# Substitutions in a minibinder against a MaoC family dehydratase domain

The target is a MaoC family dehydratase N-terminal domain-containing protein from Bacillaceae.

Target sequence: MGKLKVGQKTDLFKMKVTDSEAMKFAEVIQDMPLAKKGGQSVVPATYPIVYWQKVELPWLKDIGPLVHGEQSFCYKEPVLTDHTYYAEIRLVDIREKTGKSGKIVWLIHEMYGYQDALKKRLVFTGITTVMFRPELEGES

Starting binder sequence: SRRFASPSEGVGVFAAALSDDPRNVTAYVVGPFLKTKPTKKEAEELRELAEDVLEDYREEKGLDVEDAADAAGELAAELLKQ

The predicted pose of the binder on its target:
Amino acid sequence: MGKLKVGQKTDLFKMKVTDSEAMKFAEVIQDMPLAKKGGQSVVPATYPIVYWQKVELPWLKDIGPLVHGEQSFCYKEPVLTDHTYYAEIRLVDIREKTGKSGKIVWLIHEMYGYQDALKKRLVFTGITTVMFRPELEGES
Amino acid sequence: SRRFASPSEGVGVFAAALSDDPRNVTAYVVGPFLKTKPTKKEAEELRELAEDVLEDYREEKGLDVEDAADAAGELAAELLKQ
Repeated sequence: MGKLKVGQKTDLFKMKVTDSEAMKFAEVIQDMPLAKKGGQSVVPATYPIVYWQKVELPWLKDIGPLVHGEQSFCYKEPVLTDHTYYAEIRLVDIREKTGKSGKIVWLIHEMYGYQDALKKRLVFTGITTVMFRPELEGES
Repeated sequence: SRRFASPSEGVGVFAAALSDDPRNVTAYVVGPFLKTKPTKKEAEELRELAEDVLEDYREEKGLDVEDAADAAGELAAELLKQ
């Protein structure tokens, strides 16, 4: 299935970031030391991008090479290390632009992070752009 | 503060955070999105695509032009070594 459709989404998945994982990420992006709240470590704000590698996004299956682009995150509450959160990713927009070497399809996704599996309390939203080069001719 | 980084295997990333409020973070993360090691053809396609995306950001954002392009090239080269 190579057909892209706005509204496609993942199942709800668990998000639990250990202190060690958060520290390693923060070191790589030069954002040490970790922020604290109530004596607990705060997960770096851009960390949720890691879940794009861990979670299946069926609508991206069999699309050729993909590139990540701009990320935006808005937090209502900090994400704390060693706490379990729940998240989902949804395809919310599809755009086509002409780049220097041809057409590029831009896939806009939103990630929603919740404190609970019932989605009663939203913790953060994230916007992630993913791009690929469409074939000149292909199945729709 | 700008830096390219790879926060997980198979994802080439560099990030710049532009935020007046730590609760609202925007970052430019440009690099390959891979679940498995790319073929040589895929790596070449990824490099070209990344260059186009970076040029678009250069034109629209005006901020990360020279350093971003070099970082994307270095990431593409690293992927080919794997």

All structures and outcomes here come from computational predictions of the binding interface rather than from measurements.

## Glu45 to Pro

Changing binder Glu45 to Pro leaves the prediction about level, and the starting design remains the parent. That design has no reliably modelled binding position. The proline, in the binder's helix, only grazes target Leu136.

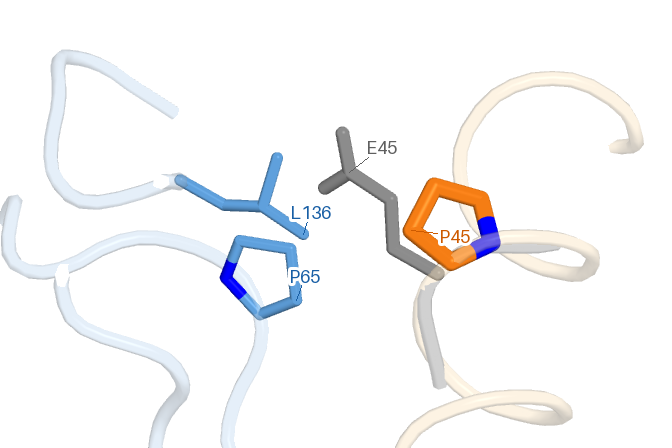
Glu45 to Pro near target Pro65 and Leu136, with the old side chain gray, the new one orange and target residues blue. These views use one predicted model apiece and draw its polar contacts as dashes; the text goes by what most predictions agree on, which may be fewer bonds.

## Asp56 to Ile

Asp56 to Ile is expected to enhance affinity greatly, and this variant becomes the parent. Where the starting model was too uncertain to assign contacts, the helix now rests an isoleucine against target Trp106. A branched hydrocarbon probably suits this aromatic surface better than a carboxylate, which is costly to remove from water.

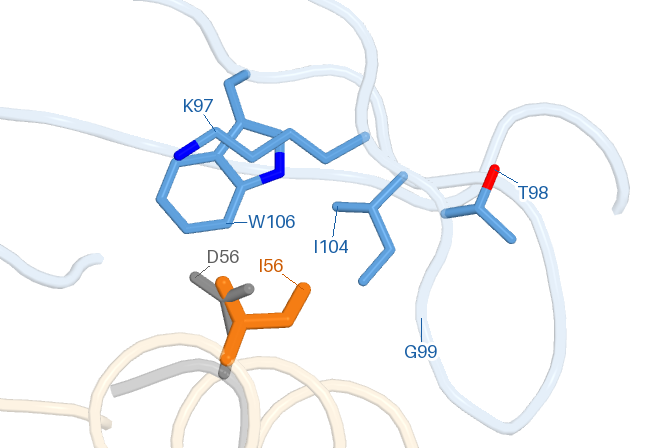
Asp56 to Ile with target Lys97, Ile104 and Trp106.

## Gly31 to Lys and Phe33 to Met

Together, Gly31 to Lys and Phe33 to Met come out ahead in the prediction, and both are carried forward. Position 31, in the binder's second strand, keeps its backbone hydrogen bond to target His68 and now also lies against that residue.

In the following loop, Phe33 touched target Trp52, Gln53 and Leu66. The flexible methionine contacts Leu66, Val67, His68 and Val130 instead, preserving the backbone bond to Leu66. Binder Val30 gains contact with target Val67, while binder Val29 loses target His68 and Gln71. Either substitution could account for the improvement.

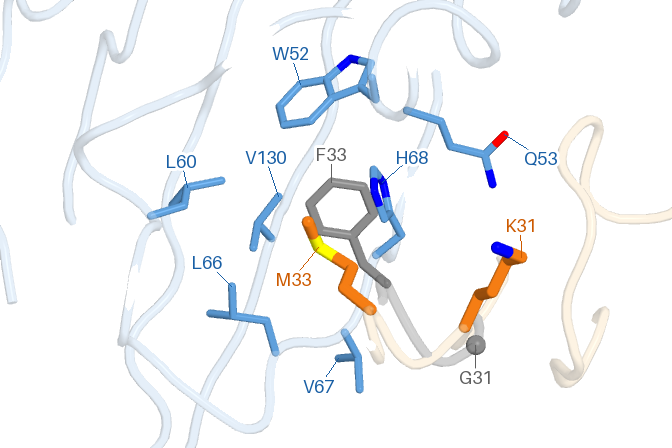
Gly31 to Lys and Phe33 to Met with target Trp52, Gln53, Leu66, Val67, His68 and Val130.

## Ala27 to Pro, Glu48 to Gln and Asp52 to Trp

The variant combining Ala27 to Pro, Glu48 to Gln and Asp52 to Trp scores far below the parent and loses its well-defined binding position. Ala27 formed a backbone hydrogen bond with target Gln71, and proline lacks the amide hydrogen used in strand pairing. On the helix, Glu48 and Asp52 both formed salt bridges with target Arg133, which neutral replacements cannot do. Asp52 also hydrogen-bonded to the backbone of target Lys100 and Ser101. Any of these losses could be responsible.

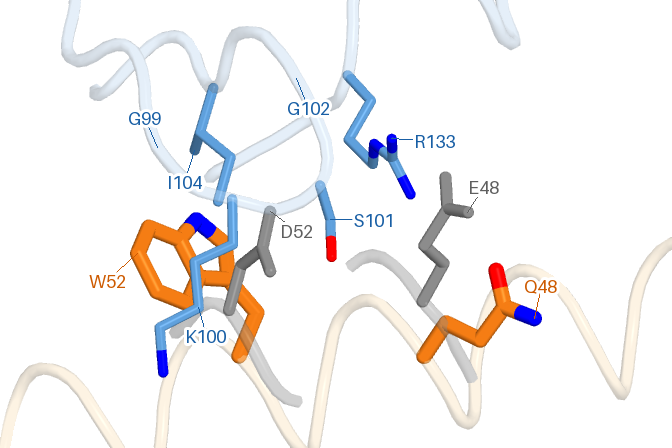
Glu48 to Gln and Asp52 to Trp with target Lys100, Ser101 and Arg133.

## Lys31 to Phe

Lys31 to Phe is expected to reduce affinity sharply. Phenylalanine retains both the backbone bond and the packing with target His68, although binder Met33 loses touch with target Val67. The contacts explain little of so large a drop; the site may prefer a flexible, charged side chain to a rigid ring.

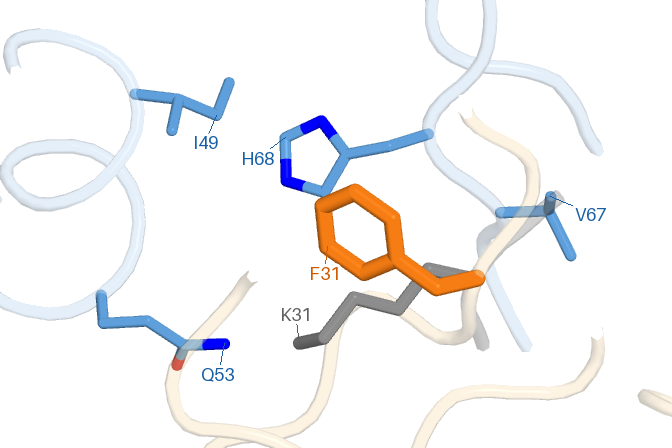
Lys31 to Phe with target Gln53, Val67 and His68.

## Glu45 to Leu

With Glu45 to Leu, the design falls behind in the prediction. Both side chains merely brush target Pro65, so leucine seems to give up a helix charge without finding a hydrophobic surface to cover.

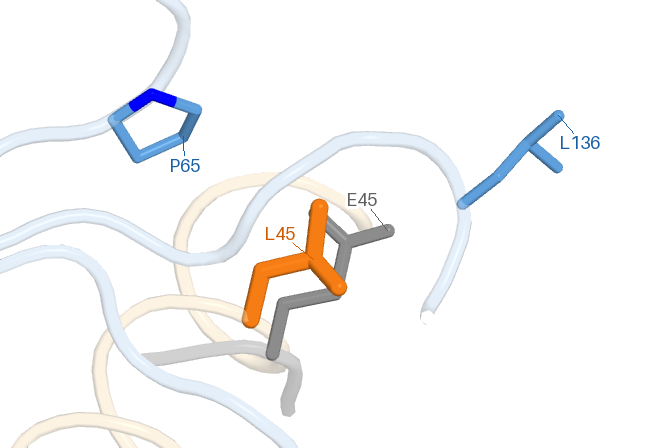
Glu45 to Leu with target Pro65 and Leu136.

## Lys31 to Leu

Lys31 to Leu scores below the parent. The backbone bond to target His68 survives, but the packing against it disappears. Since phenylalanine kept that packing and still fared badly, the loss of lysine's charged tip is a more plausible common cause.

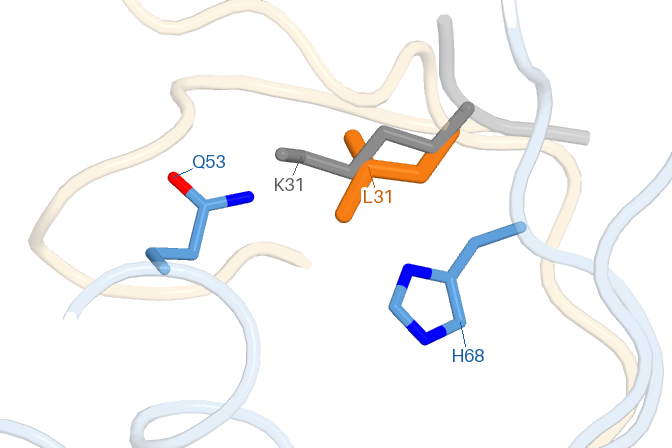
Lys31 to Leu with target Gln53 and His68.

## Val25 to Tyr and Glu45 to Asn

Pairing Val25 to Tyr with Glu45 to Asn is expected to reduce affinity. In the strand, tyrosine reproduces valine's contact with target Ala45 and its backbone bond to target Phe73, so the extra bulk finds no new partner. Asn45 trades a glancing contact with target Pro65 for packing on Leu136. These contacts do not reveal which substitution causes the decline.

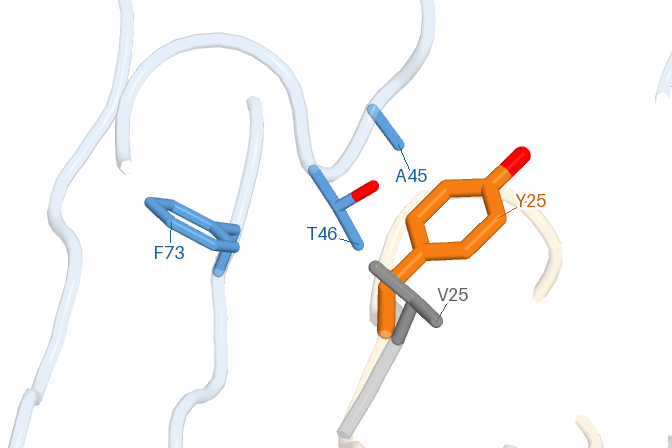
Val25 to Tyr with target Ala45, Thr46 and Phe73.

## Leu46 to Met

Leu46 to Met comes out behind in the prediction. Both residues pack from the helix onto target Pro65, but in the variant binder Asp52 loses contact with target Ile104. Branched leucine may seat the helix more firmly than methionine does.

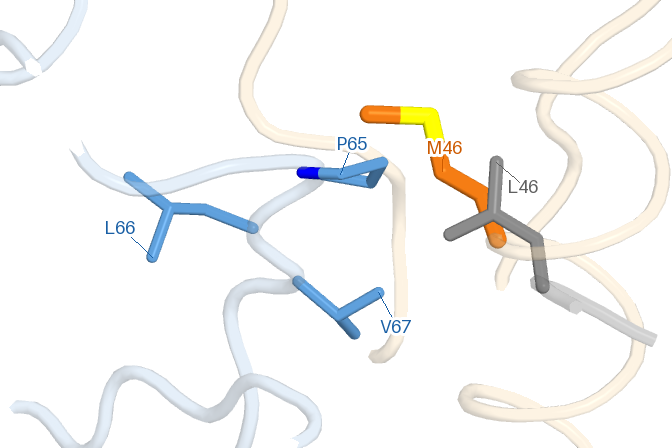
Leu46 to Met with target Pro65, Leu66 and Val67.

## Ser6 to Leu, Ala27 to Val and Val29 to Met

Ser6 to Leu, Ala27 to Val and Val29 to Met together score above the parent, and this variant replaces it. Leu6 skims target Val28 from a loop where serine had no consistent partner. Val27 keeps the backbone bond to target Gln71, and its β-branched side chain generally favors a strand conformation. The longer Met29 reaches target Gln71, whereas valine lay against Gly69. A steadier strand and better reach may both help, but their effects are not separated.

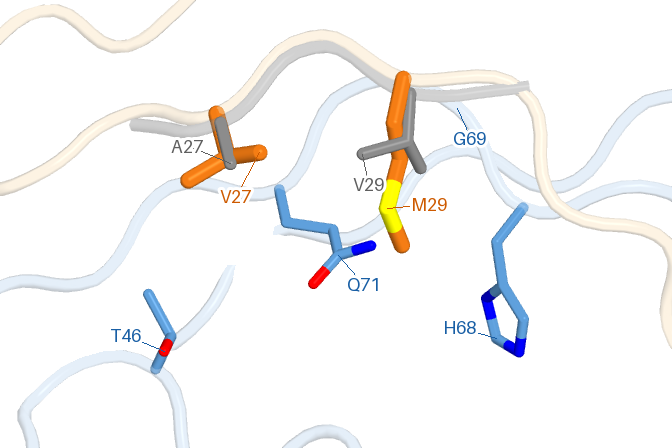
Ala27 to Val and Val29 to Met with target Thr46, Gly69 and Gln71.

## Phe4 to Lys and Lys31 to Met

Phe4 to Lys with Lys31 to Met lands far behind in the prediction. Loop position 4 stays peripheral, grazing target Gln30 instead of Ile29. Met31 keeps the backbone bond to target His68 and adds packing that lysine lacks in this parent. Elsewhere, binder Val30, Asp52 and Glu60 lose interactions with target Val67, Lys100 and Lys97, respectively. The result fits a preference for charge at position 31, though Lys4 may contribute.

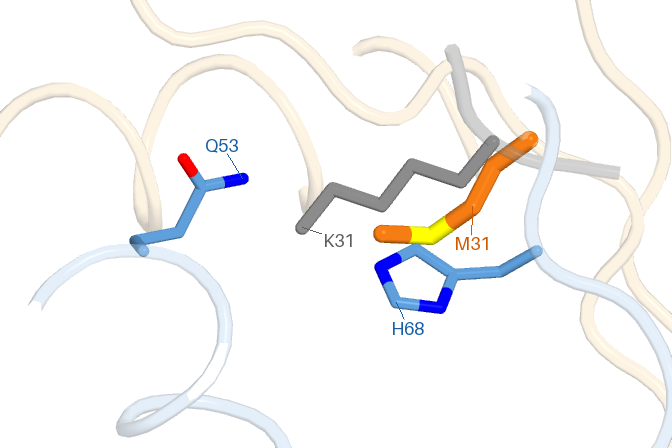
Lys31 to Met with target Gln53 and His68.

## Val30 to Leu and Val53 to Ile

A large reduction in affinity is expected from Val30 to Leu plus Val53 to Ile. Strand residue 30 still packs on target Val67, and helix residue 53 now reaches Val67 as well as Met131. Meanwhile, binder Met33 loses target Val67 and binder Thr26 loses target Ser72. Enlarging both side chains may crowd this patch and displace the strand.

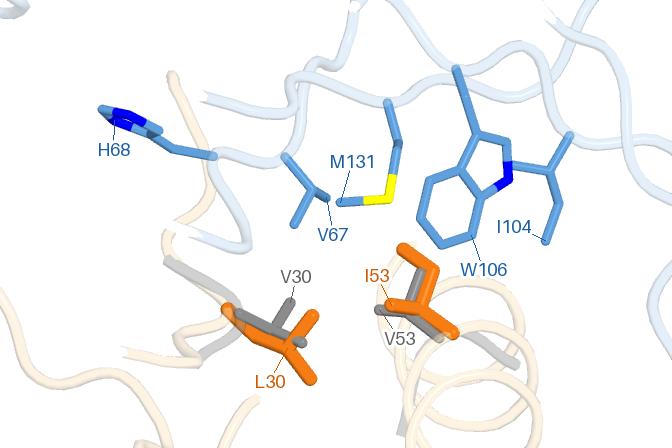
Val30 to Leu and Val53 to Ile with target Val67 and Met131.

## Pro32 to Leu and Asp52 to Glu

Combining Pro32 to Leu with Asp52 to Glu puts the score far below the parent's. Proline sat against target Val67 at the strand's end, whereas leucine only brushes Leu66 and Val67. Glu52 retains the salt bridge to target Arg133 and hydrogen bonding to Ser101, but loses the Ile104 contact and the bond to Lys100's backbone. Aspartate's shorter reach may fit this loop better, though the loss of proline could matter as much.

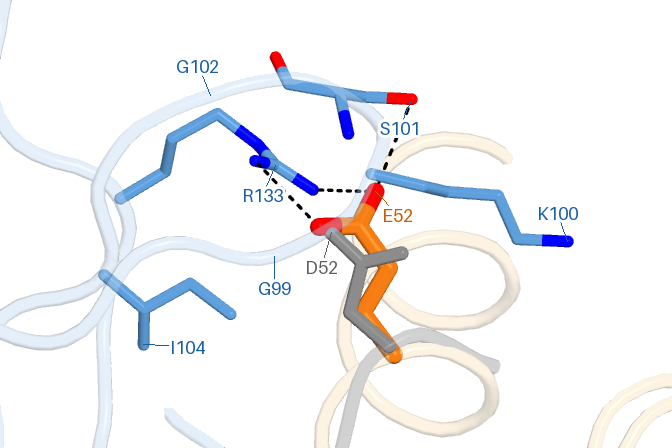
Asp52 to Glu with target Lys100, Ser101, Ile104 and Arg133.

## Val53 to Ile

On its own, Val53 to Ile scores about level with the parent, which is retained. Isoleucine packs on target Met131 just as valine does. The earlier drop therefore probably arose from Leu30, alone or in combination with Ile53.

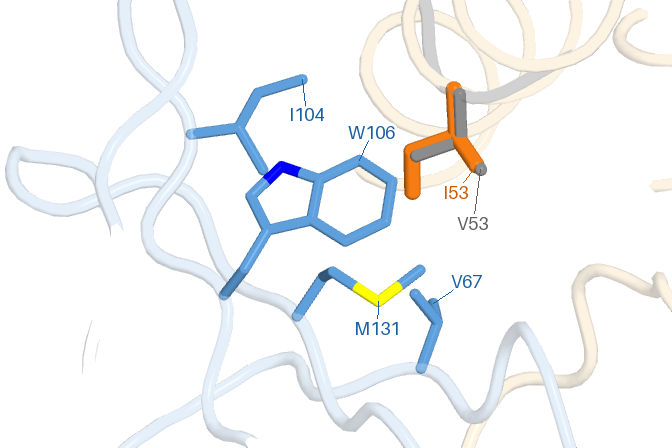
Val53 to Ile with target Val67, Ile104, Trp106 and Met131.

## Phe4 to Leu and Glu45 to Ala

Phe4 to Leu with Glu45 to Ala leaves predicted affinity essentially unchanged, so the parent stays. The faint contacts of Phe4 with target Ile29 and of Glu45 with target Pro65 vanish, suggesting that neither matters much. Position 45 apparently need not be charged, so leucine's earlier penalty may reflect its exposed hydrophobic bulk.

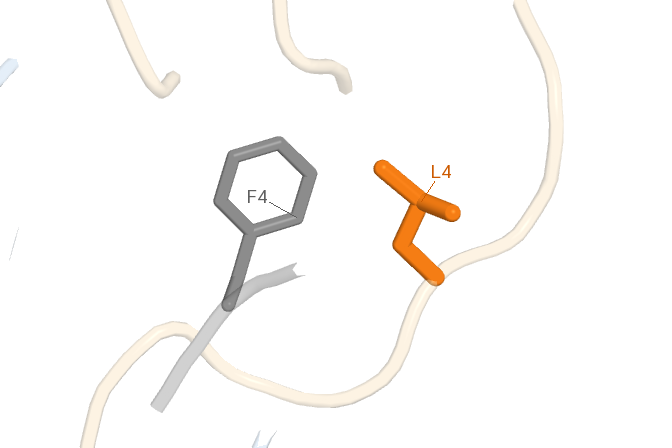
Phe4 to Leu, with the old binder laid onto the new pose and no target residue close enough to draw.

## Phe4 to Lys, Pro7 to Val and Lys31 to Met

The variant carrying Phe4 to Lys, Pro7 to Val and Lys31 to Met comes out far behind in the prediction. Neither loop substitution makes a lasting target contact. Met31 again packs on target His68, while binder Asp52 loses its bond to target Lys100 and binder Glu60 leaves target Lys97. Because Met31 appears only alongside Lys4, its own cost remains uncertain.

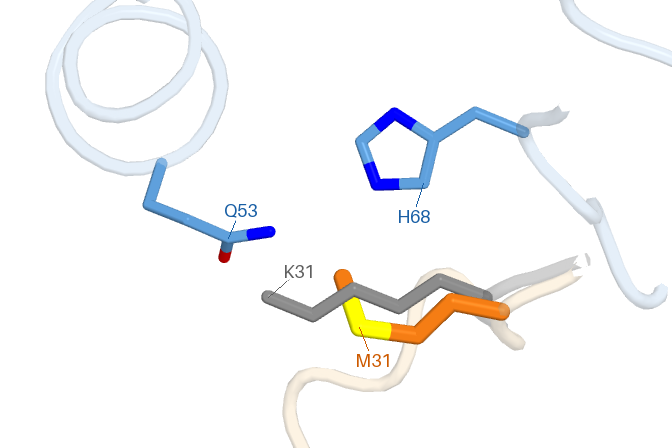
Lys31 to Met beside target Gln53 and His68.

## The resulting design

The best design carries Ser6 to Leu, Ala27 to Val, Val29 to Met, Gly31 to Lys, Phe33 to Met and Asp56 to Ile. It scores far above the start and has a confidently predicted interface.

Final binder sequence: SRRFALPSEGVGVFAAALSDDPRNVTVYMVKPMLKTKPTKKEAEELRELAEDVLEIYREEKGLDVEDAADAAGELAAELLKQ

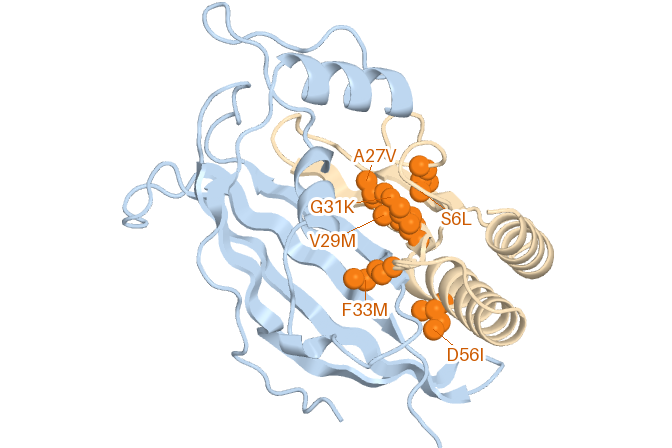
The final complex, with the target pale blue, the binder pale orange and side chains that differ from the start as orange spheres.

## What this target wants from a binder

The predictions favor a binder strand paired with the target's strand, with backbone bonds from binder positions 23, 25, 27, 31 and 33 to target Tyr75, Phe73, Gln71, His68 and Leu66. Along it, they favor compact Val30 and Pro32 against target Val67, and lysine over hydrophobic residues at 31. Val27, Met29 and Met33 belong to improved variants, although none was tested alone.

On the helix, the clearest gain comes from hydrophobic Ile56 against target Trp106. Binder Leu46 covers target Pro65, binder Leu49 meets target Val67, Ile104 and Phe132, and either valine or isoleucine at 53 suits target Met131. Acidic residues complete the modelled interface: binder Asp52 engages target Lys100, Ser101 and Arg133, and binder Glu60 pairs with target Lys97.

The predictions argue against hydrophobic replacements for Lys31, methionine at 46 and leucine at 45. Less certainly, because they were tested in combinations, they also discourage proline at 27, leucine at 30 or 32, and larger replacements for Asp52.